# Reading a nanobody interface on a phosphopantetheine-binding protein

The target is a phosphopantetheine-binding protein from Myxococcia, possibly one domain of it: MDEQTIFEAIRRNVLALVPEIPAEQIALDCTLSDLGLNSIDRAEVIVLVMEQLAVSVPVHEFHRGNTIATLVEVIRRYT

The starting nanobody (VHH) is: QVQLVESGGGLVQAGGSLRLSCAASGRTISNLIMAWFRQAPGKEREFVAAVDLFGDTDYADSVKGRFTISRDNAKNTVFLQMNSLKPEDTAVYYCAALEFIFSGGRVRLTRYWGQGTQVTVSS

Computed backbone of the complex, before any changes:
């Protein structure tokens, strides 16, 4: 699964939860926390992405400090 | 199943403090995101604070600097220390737990709620 497919899944689900975020602010070098997502929002995005992409990632891989680029890399590793 | 029981609510003067406790049973909380929400009469339930599996915390802007969430995995309990209370903090406070469920190659996020504890801040 390519990185762009994973990135678009993250972006789509972030916008679903917080539609007021300008889509251009969702960048690879941002964390989800930088975009204003709390721990519950971040968990929900991650679960939705894993479900939509049919991947299973151990939850210990997901930290507050992960950039979107790191999230893409982590998710790809379990594809 | 996780059962959550809140305690420590009550009546307090503005400027005062309260400490809420949330005792969990049925499962350990070490793998759960633990959170507090509140609901004032006629309003929607709103996020207050959360602590994740790694101990990282998040707060609503309205309580940041005044409230502190903590977890004690050994006691299977989550706390909310509320300082500098204001009348607008008056609400029923709910403890919540969020669990990642892995079954059949799928992942889901399940939410458990306590029954709530009333906090009333008089002016």
């Amino acid at each position: 699964m390519d990185e762009q497919t994973i990135f678009e899944a993250i972006r789509r689900n972030v916008l679903a939860l917080v539609p007021e975020i300008p889509a251009e602010q969702i960048a690879l070098d941002c964390t989800l926390s930088d975009l204003g997502l709390n721990s519950i929002d971040r968990a929900e995005v991650i679960v939705l992405v894993m479900e939509q992409l049919a991947v299973s990632v151990p939850v210990h891989e997901f930290h507050r400090g992960n950039t979107i680029a790191t999230l893409v890399e982590v998710i790809r590793r379990y594809t | 199943q996780v059962q959550l029981v809140e305690s420590g609510g009550g009546l307090v003067q503005a400027g005062g403090s309260l400490r809420l406790s949330c005792a969990a049973s049925g499962r350990t909380i070490s793998n759960l995101i633990m959170a507090w929400f509140r609901q004032a009469p006629g309003k929607e339930r709103e996020f207050v604070a959360a602590v994740d599996l790694f101990g990282d915390t998040d707060y609503a802007d309205s309580v940041k600097g005044r409230f502190t969430i903590s977890r004690d995995n050994a006691k299977n309990t989550v706390f909310l220390q509320m300082n500098s209370l204001k009348p607008e903090d008056t609400a029923v406070y709910y403890c919540a737990a969020l669990e990642f469920i892995f079954s059949g190659g799928r992942v889901r996020l399940t939410r458990y709620w306590g029954q709530g504890t009333q906090v009333t801040v008089s002016s």

The target site includes a helical face bearing Ile40, Ala43, Glu44, Val47 and Glu51, a neighbouring patch around Asn38 and Ser39, and the stretch from Val55 to Arg64. Residues are numbered sequentially along each chain, not by an antibody scheme.

Every structure and every change in binding described here is a computed prediction, unconfirmed by experiment. Each step mutates the nanobody and compares the result with the working design, the best so far.

## CDR2 and the surrounding loops

Step 1. What happens with p.Asp58Phe in CDR2 and p.Leu109Tyr in CDR3?

Prediction: The variant ranks far worse, with no reliable binding pose. Asp58 touches target Asn38, hydrogen-bonds to Ser39 and forms salt bridges with Arg42 and Arg64. Leu109 lies against target Ala43, Glu44 and Val47. Lost charge or added bulk could be responsible.

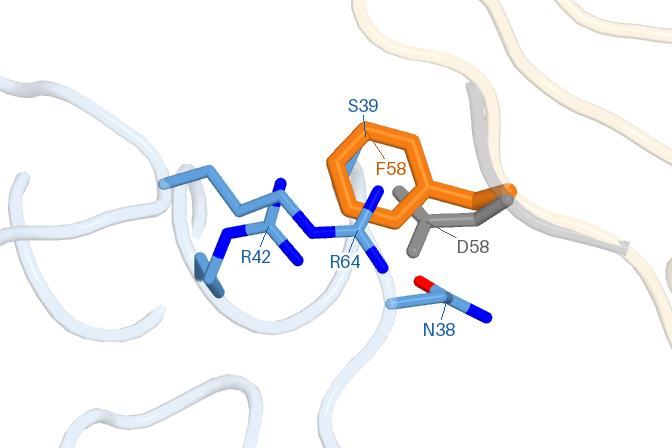
p.Asp58Phe overlaid on the earlier pose near target Ser39, Arg42 and Arg64, with the old side chain gray, the new one orange and target residues blue. In every panel, a dashed line is a polar contact in that particular model; the text goes by what most predictions agree on, which may be fewer bonds.

Step 2. How do p.Ile33Phe in CDR1 and p.Arg106Gln in CDR3 fare?

Prediction: They rank far worse, and placement becomes uncertain. Ile33 only grazes target Ser39, Ile40 and Ala43, where a ring may not fit. Glutamine cannot keep Arg106's salt bridge to target Glu51. Either change could matter.

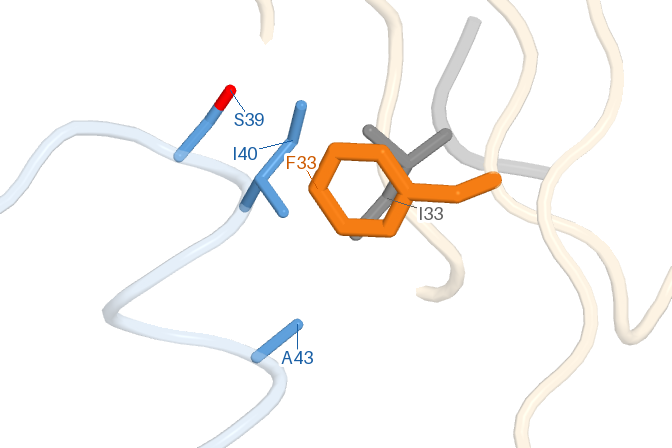
p.Ile33Phe beside target Ser39, Ile40 and Ala43.

Step 3. What does p.Asp58Ser do alone?

Prediction: It ranks far worse and yields no dependable complex. Serine is small and can hydrogen-bond, so the likely problem is losing the negative charge that pairs with target Arg42 and Arg64.

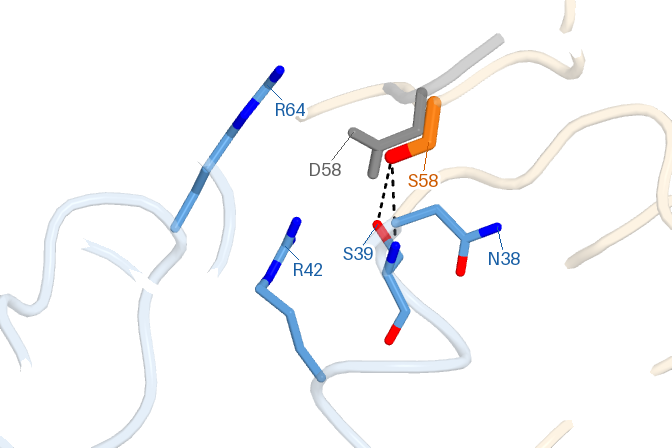
p.Asp58Ser near target Ser39, Arg42 and Arg64.

Step 4. What follows from p.Phe54Tyr and p.Asp56Arg in CDR2?

Prediction: The design ranks far worse, without a settled pose. Phe54 rests against target His60 and His63, and Asp56 against Arg64. Placing arginine beside arginine may cause repulsion, although the tyrosine's effect is not separable.

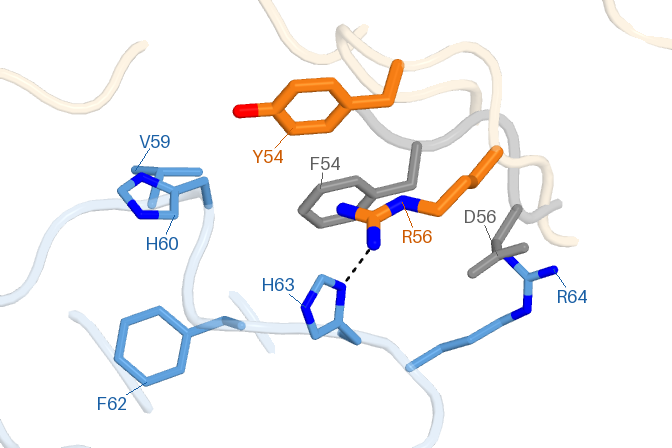
p.Phe54Tyr and p.Asp56Arg near target His60, His63 and Arg64.

## CDR3, the helical face and the nearby arginines

Step 5. Where do p.Ala50Ile in CDR2 and p.Phe100Tyr in CDR3 rank?

Prediction: They rank far worse, and the model cannot place the nanobody reliably. Ala50 just reaches target Ser39, while Phe100 covers target Ala43, Val47 and Val59. Isoleucine might crowd the first spot, or a hydroxyl might suit the nonpolar second one poorly.

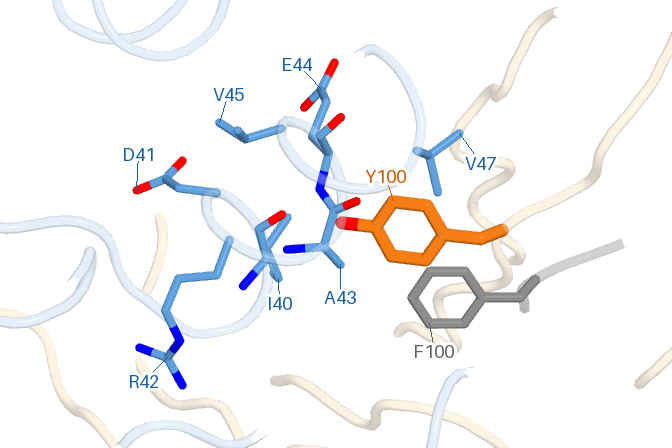
p.Phe100Tyr overlaid on the earlier pose near target Ala43 and Val47.

Step 6. What about p.Phe100Val alone?

Prediction: It ranks about the same and is not adopted. Valine keeps target Val47 and Val59 but loses Ala43, while binder Phe102 gains target Met50. An aromatic ring appears unnecessary at position 100.

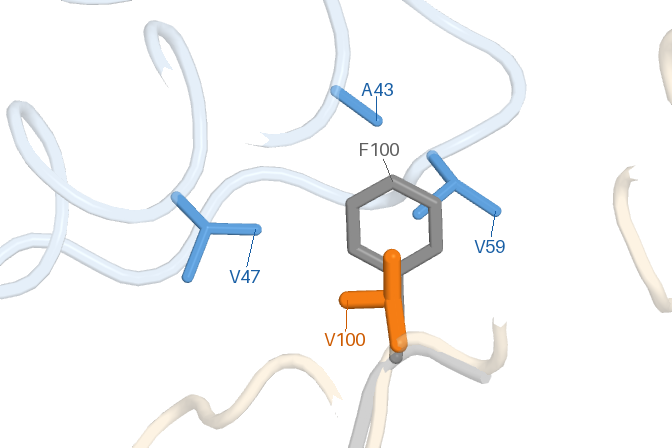
p.Phe100Val with target Ala43, Val47 and Val59.

Step 7. Back in CDR2, what is the effect of p.Asp58Glu?

Prediction: This ranks far worse, with no trustworthy pose. Glutamate keeps the charge but is one carbon longer. The contacts with target Ser39, Arg42 and Arg64 therefore seem to need aspartate's exact reach as well as its charge.

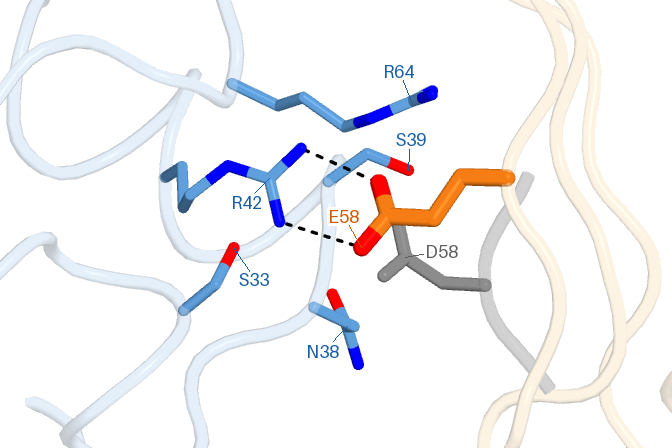
p.Asp58Glu near target Ser39, Arg42 and Arg64.

Step 8. How does p.Phe100Ile compare?

Prediction: It ranks better and joins the working design. Like valine, isoleucine meets target Val47 and Val59 and gives up Ala43. Binder Phe102 gains target Met50, and binder Val107 gains Glu51. Isoleucine's extra carbon may fill the nonpolar patch more snugly than valine does.

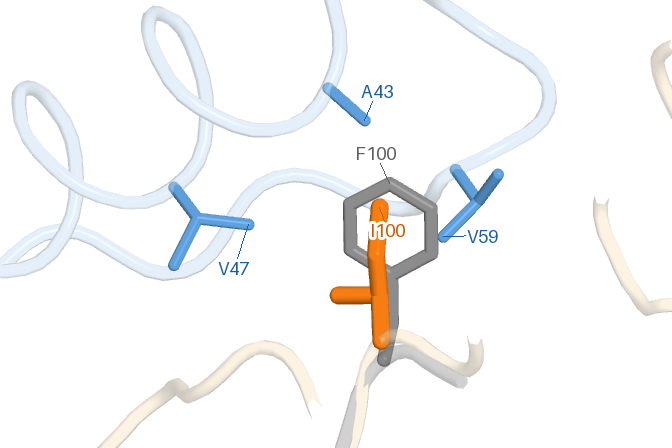
p.Phe100Ile with target Ala43, Val47 and Val59.

Step 9. What comes of p.Val107Lys and p.Leu109Trp in CDR3?

Prediction: The pair ranks far worse and leaves the pose unresolved. Val107 contacts target Val47, Met50 and Glu51, and Leu109 lies along the same helix. A charge or a large ring may disrupt this mostly nonpolar fit.

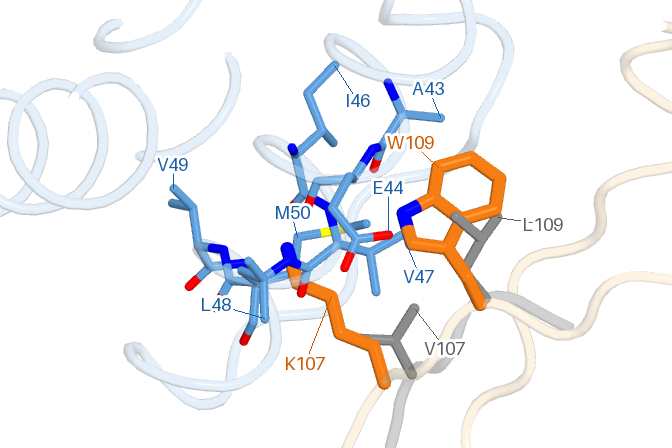
p.Val107Lys and p.Leu109Trp overlaid on the earlier pose near target Ala43, Glu44, Val47 and Met50.

## Around target Ile40 and Arg64

Step 10. What results from p.Ala35Val in CDR1 and p.Thr57Trp in CDR2?

Prediction: The result ranks far worse. Ala35 brushes target Ile40, but valine makes no consistent contact. Tryptophan leans on target Arg64 in place of Thr57's backbone hydrogen bond. Binder Asp52 and Leu53 gain contacts, while framework Phe47 loses target Asn38 and Ile40 and binder Phe54 loses His60, suggesting that the nanobody shifts.

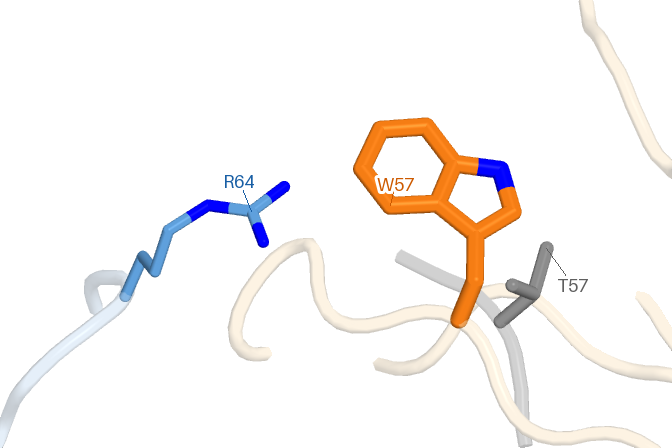
p.Thr57Trp beside target Arg64.

Step 11. How do p.Asp52Leu in CDR2 and p.Ile100Thr in CDR3 perform?

Prediction: They rank far worse, and no clear complex emerges. Leucine removes an acid lying at the edge of target Ser39 and Arg42. Threonine brings a hydroxyl to target Val47 and Val59. Both are plausible mismatches.

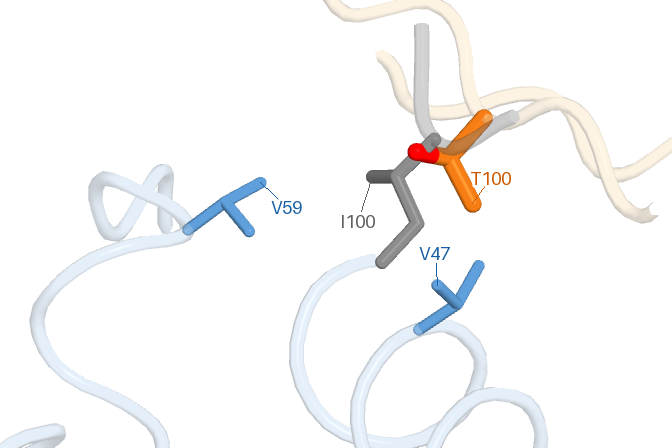
p.Ile100Thr with target Val47 and Val59.

Step 12. What does p.Leu98Lys do in CDR3?

Prediction: The design ranks far worse, its pose in doubt. Leu98 sits against target Ile40, so lysine probably buries a charge on a nonpolar surface.

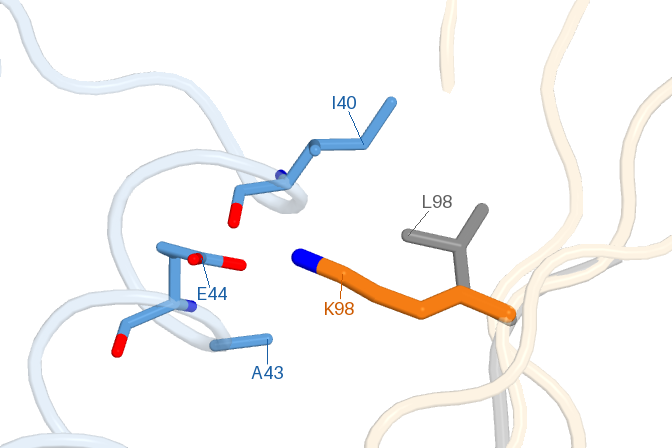
p.Leu98Lys overlaid on the earlier pose near target Ile40, Ala43 and Glu44.

Step 13. And p.Leu98Arg?

Prediction: It too ranks far worse, with no credible placement. Target Glu44 is nearby, yet neither basic residue seems able to replace the hydrophobic contact with Ile40.

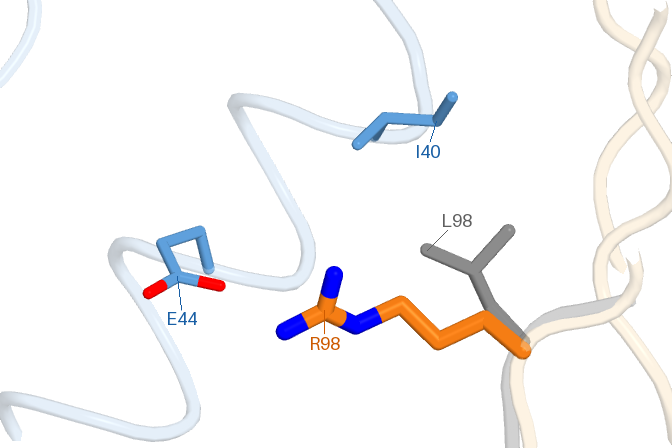
p.Leu98Arg overlaid on the earlier pose near target Ile40 and Glu44.

Step 14. What happens with p.Asp56Val and p.Thr57Ser in CDR2?

Prediction: This variant ranks worse. Valine loses Asp56's contact with target Arg64, and serine only skims Arg64 where Thr57 made a backbone hydrogen bond. Binder Phe47, Phe54 and Leu109 also lose target Ile40, His63 and Ala43, respectively, so the loosening may spread.

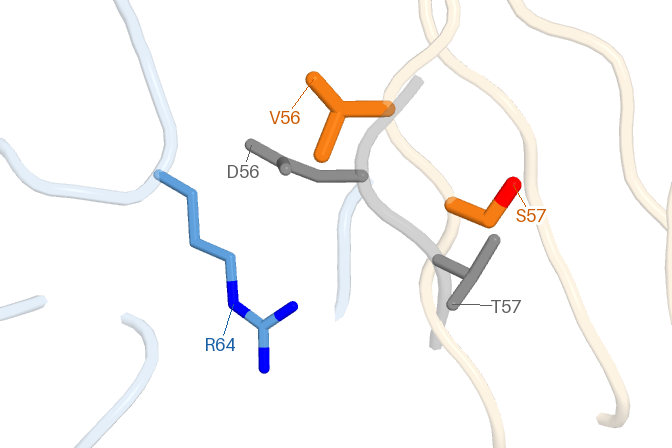
p.Asp56Val and p.Thr57Ser beside target Arg64.

Step 15. Where do p.Ile33Val and p.Asp58Tyr leave the design?

Prediction: It ranks far worse and has no dependable pose. Valine trims a marginal contact near target Ser39, while tyrosine removes the charge facing target Arg42 and Arg64. Steps 3 and 7 make position 58 the likelier cause.

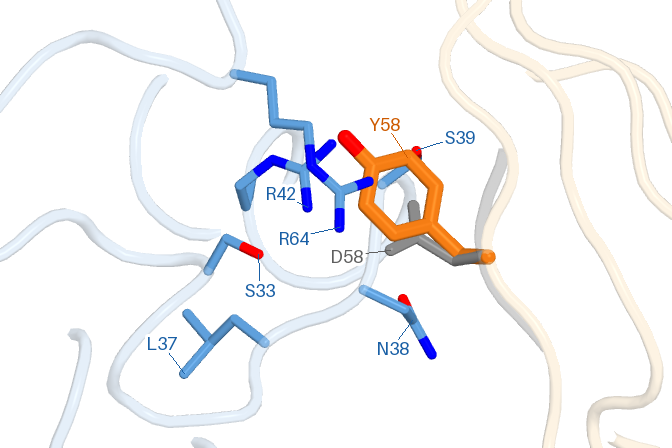
p.Asp58Tyr overlaid on the earlier pose near target Ser39, Arg42 and Arg64.

## Target Met50 to His63, and the Ile40 patch

Step 16. What is the effect of p.Phe54His in CDR2 and p.Phe102Tyr in CDR3?

Prediction: Together they rank far better, and both are carried forward. His54 keeps phenylalanine's contacts with target His60 and His63, adding hydrogen bonds to His63 and the backbone of His60 and Phe62. Tyr102 keeps target Met50 and Ser56, trades side-on contact with Val59 for Val57, and hydrogen-bonds to the backbone of both valines. Binder Val107 loses target Glu51. These polar rings probably satisfy exposed backbone groups, though neither is tested alone.

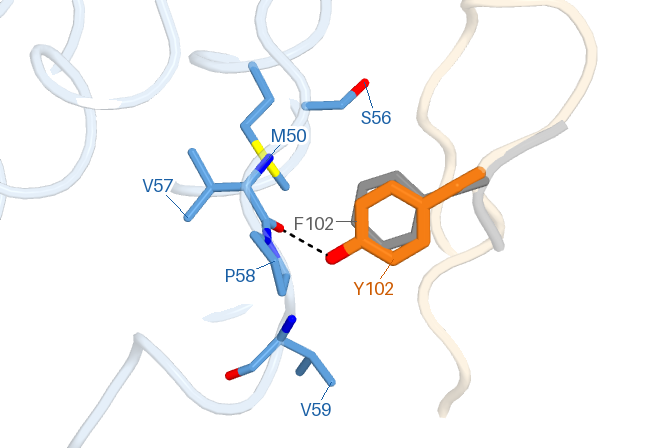
p.Phe102Tyr with target Met50, Ser56, Val57 and Val59.

Step 17. How do p.Leu53Tyr and p.Asp58Tyr in CDR2 fare?

Prediction: They rank far worse, without a convincing pose. Leu53 touches target Val59 and His60, where tyrosine may be too large, but losing Asp58's salt bridges could be explanation enough.

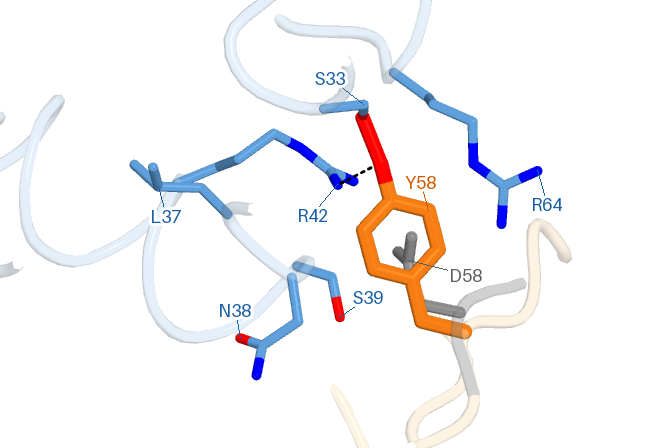
p.Asp58Tyr near target Ser39, Arg42 and Arg64.

Step 18. What about p.Leu53Ile and p.Leu98Phe?

Prediction: The pair ranks better and enters the working design. Ile53 keeps target Val59 but releases His60, and Phe98 meets target Ile40 as leucine did. Binder Ile33 gains target Ser39, Arg106 gains contact and a salt bridge with Glu51, and Leu109 loses Val47. The ring may cover Ile40 more fully, but the contacts do not show which mutation helps.

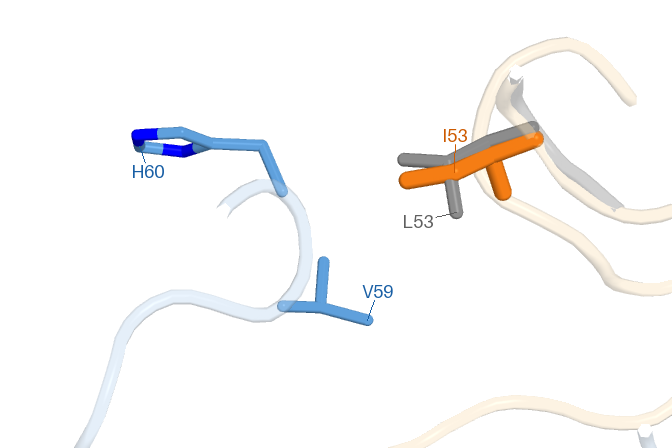
p.Leu53Ile with target Val59 and His60.

Step 19. What does p.Ala35Met do in CDR1?

Prediction: It ranks far worse. Methionine reaches target Ile40, which alanine scarcely touches, but framework Phe37 and Phe47 both lose Ile40. Binder Ile33 loses target Ser39, although Asp58 gains a hydrogen bond to it. The longer side chain seems to displace existing packing.

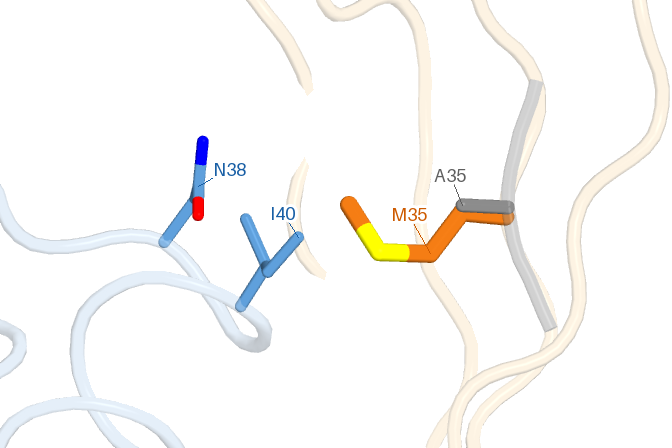
p.Ala35Met near target Asn38 and Ile40.

## What the target asks of a binder

The best design overall comes from step 18. It carries p.Leu53Ile, p.Phe54His, p.Leu98Phe, p.Phe100Ile and p.Phe102Tyr, and ranks far better than the start, with a confidently predicted interface.

Its sequence is: QVQLVESGGGLVQAGGSLRLSCAASGRTISNLIMAWFRQAPGKEREFVAAVDIHGDTDYADSVKGRFTISRDNAKNTVFLQMNSLKPEDTAVYYCAAFEIIYSGGRVRLTRYWGQGTQVTVSS

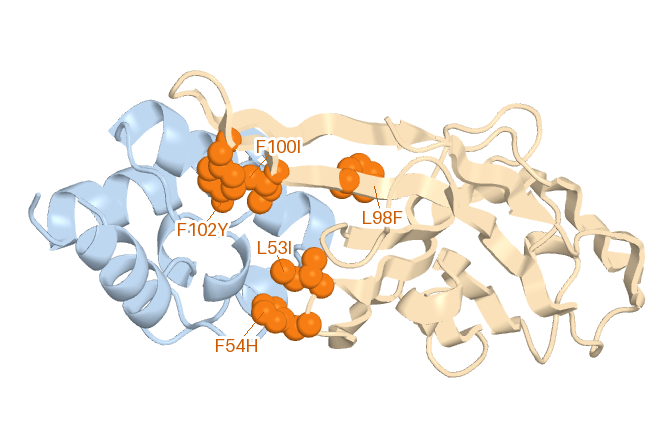
The final complex, with the target pale blue, the binder pale orange and side chains that differ from the start as orange spheres.

The predictions favor aspartate at binder position 58, facing target Arg42 and Arg64, with Asp56 and Thr57 kept beside Arg64. They favor hydrophobic cover for target Ile40 from binder Phe37, Phe47 and Phe98, and aliphatic side chains at 53, 100, 107 and 109 along Val59 and the helical face. The largest predicted gain comes jointly from His54 and Tyr102, rings that can hydrogen-bond to the target's backbone. Binder Arg106 and Arg111 remain paired with target Glu51 and Glu44.

The predictions argue against replacing Asp58, even with glutamate, against positive charge at 98, and against enlarging Ala35. Hydroxyls at 100, arginine at 56 and large rings at 109 also look unfavorable, though each appears only alongside another mutation.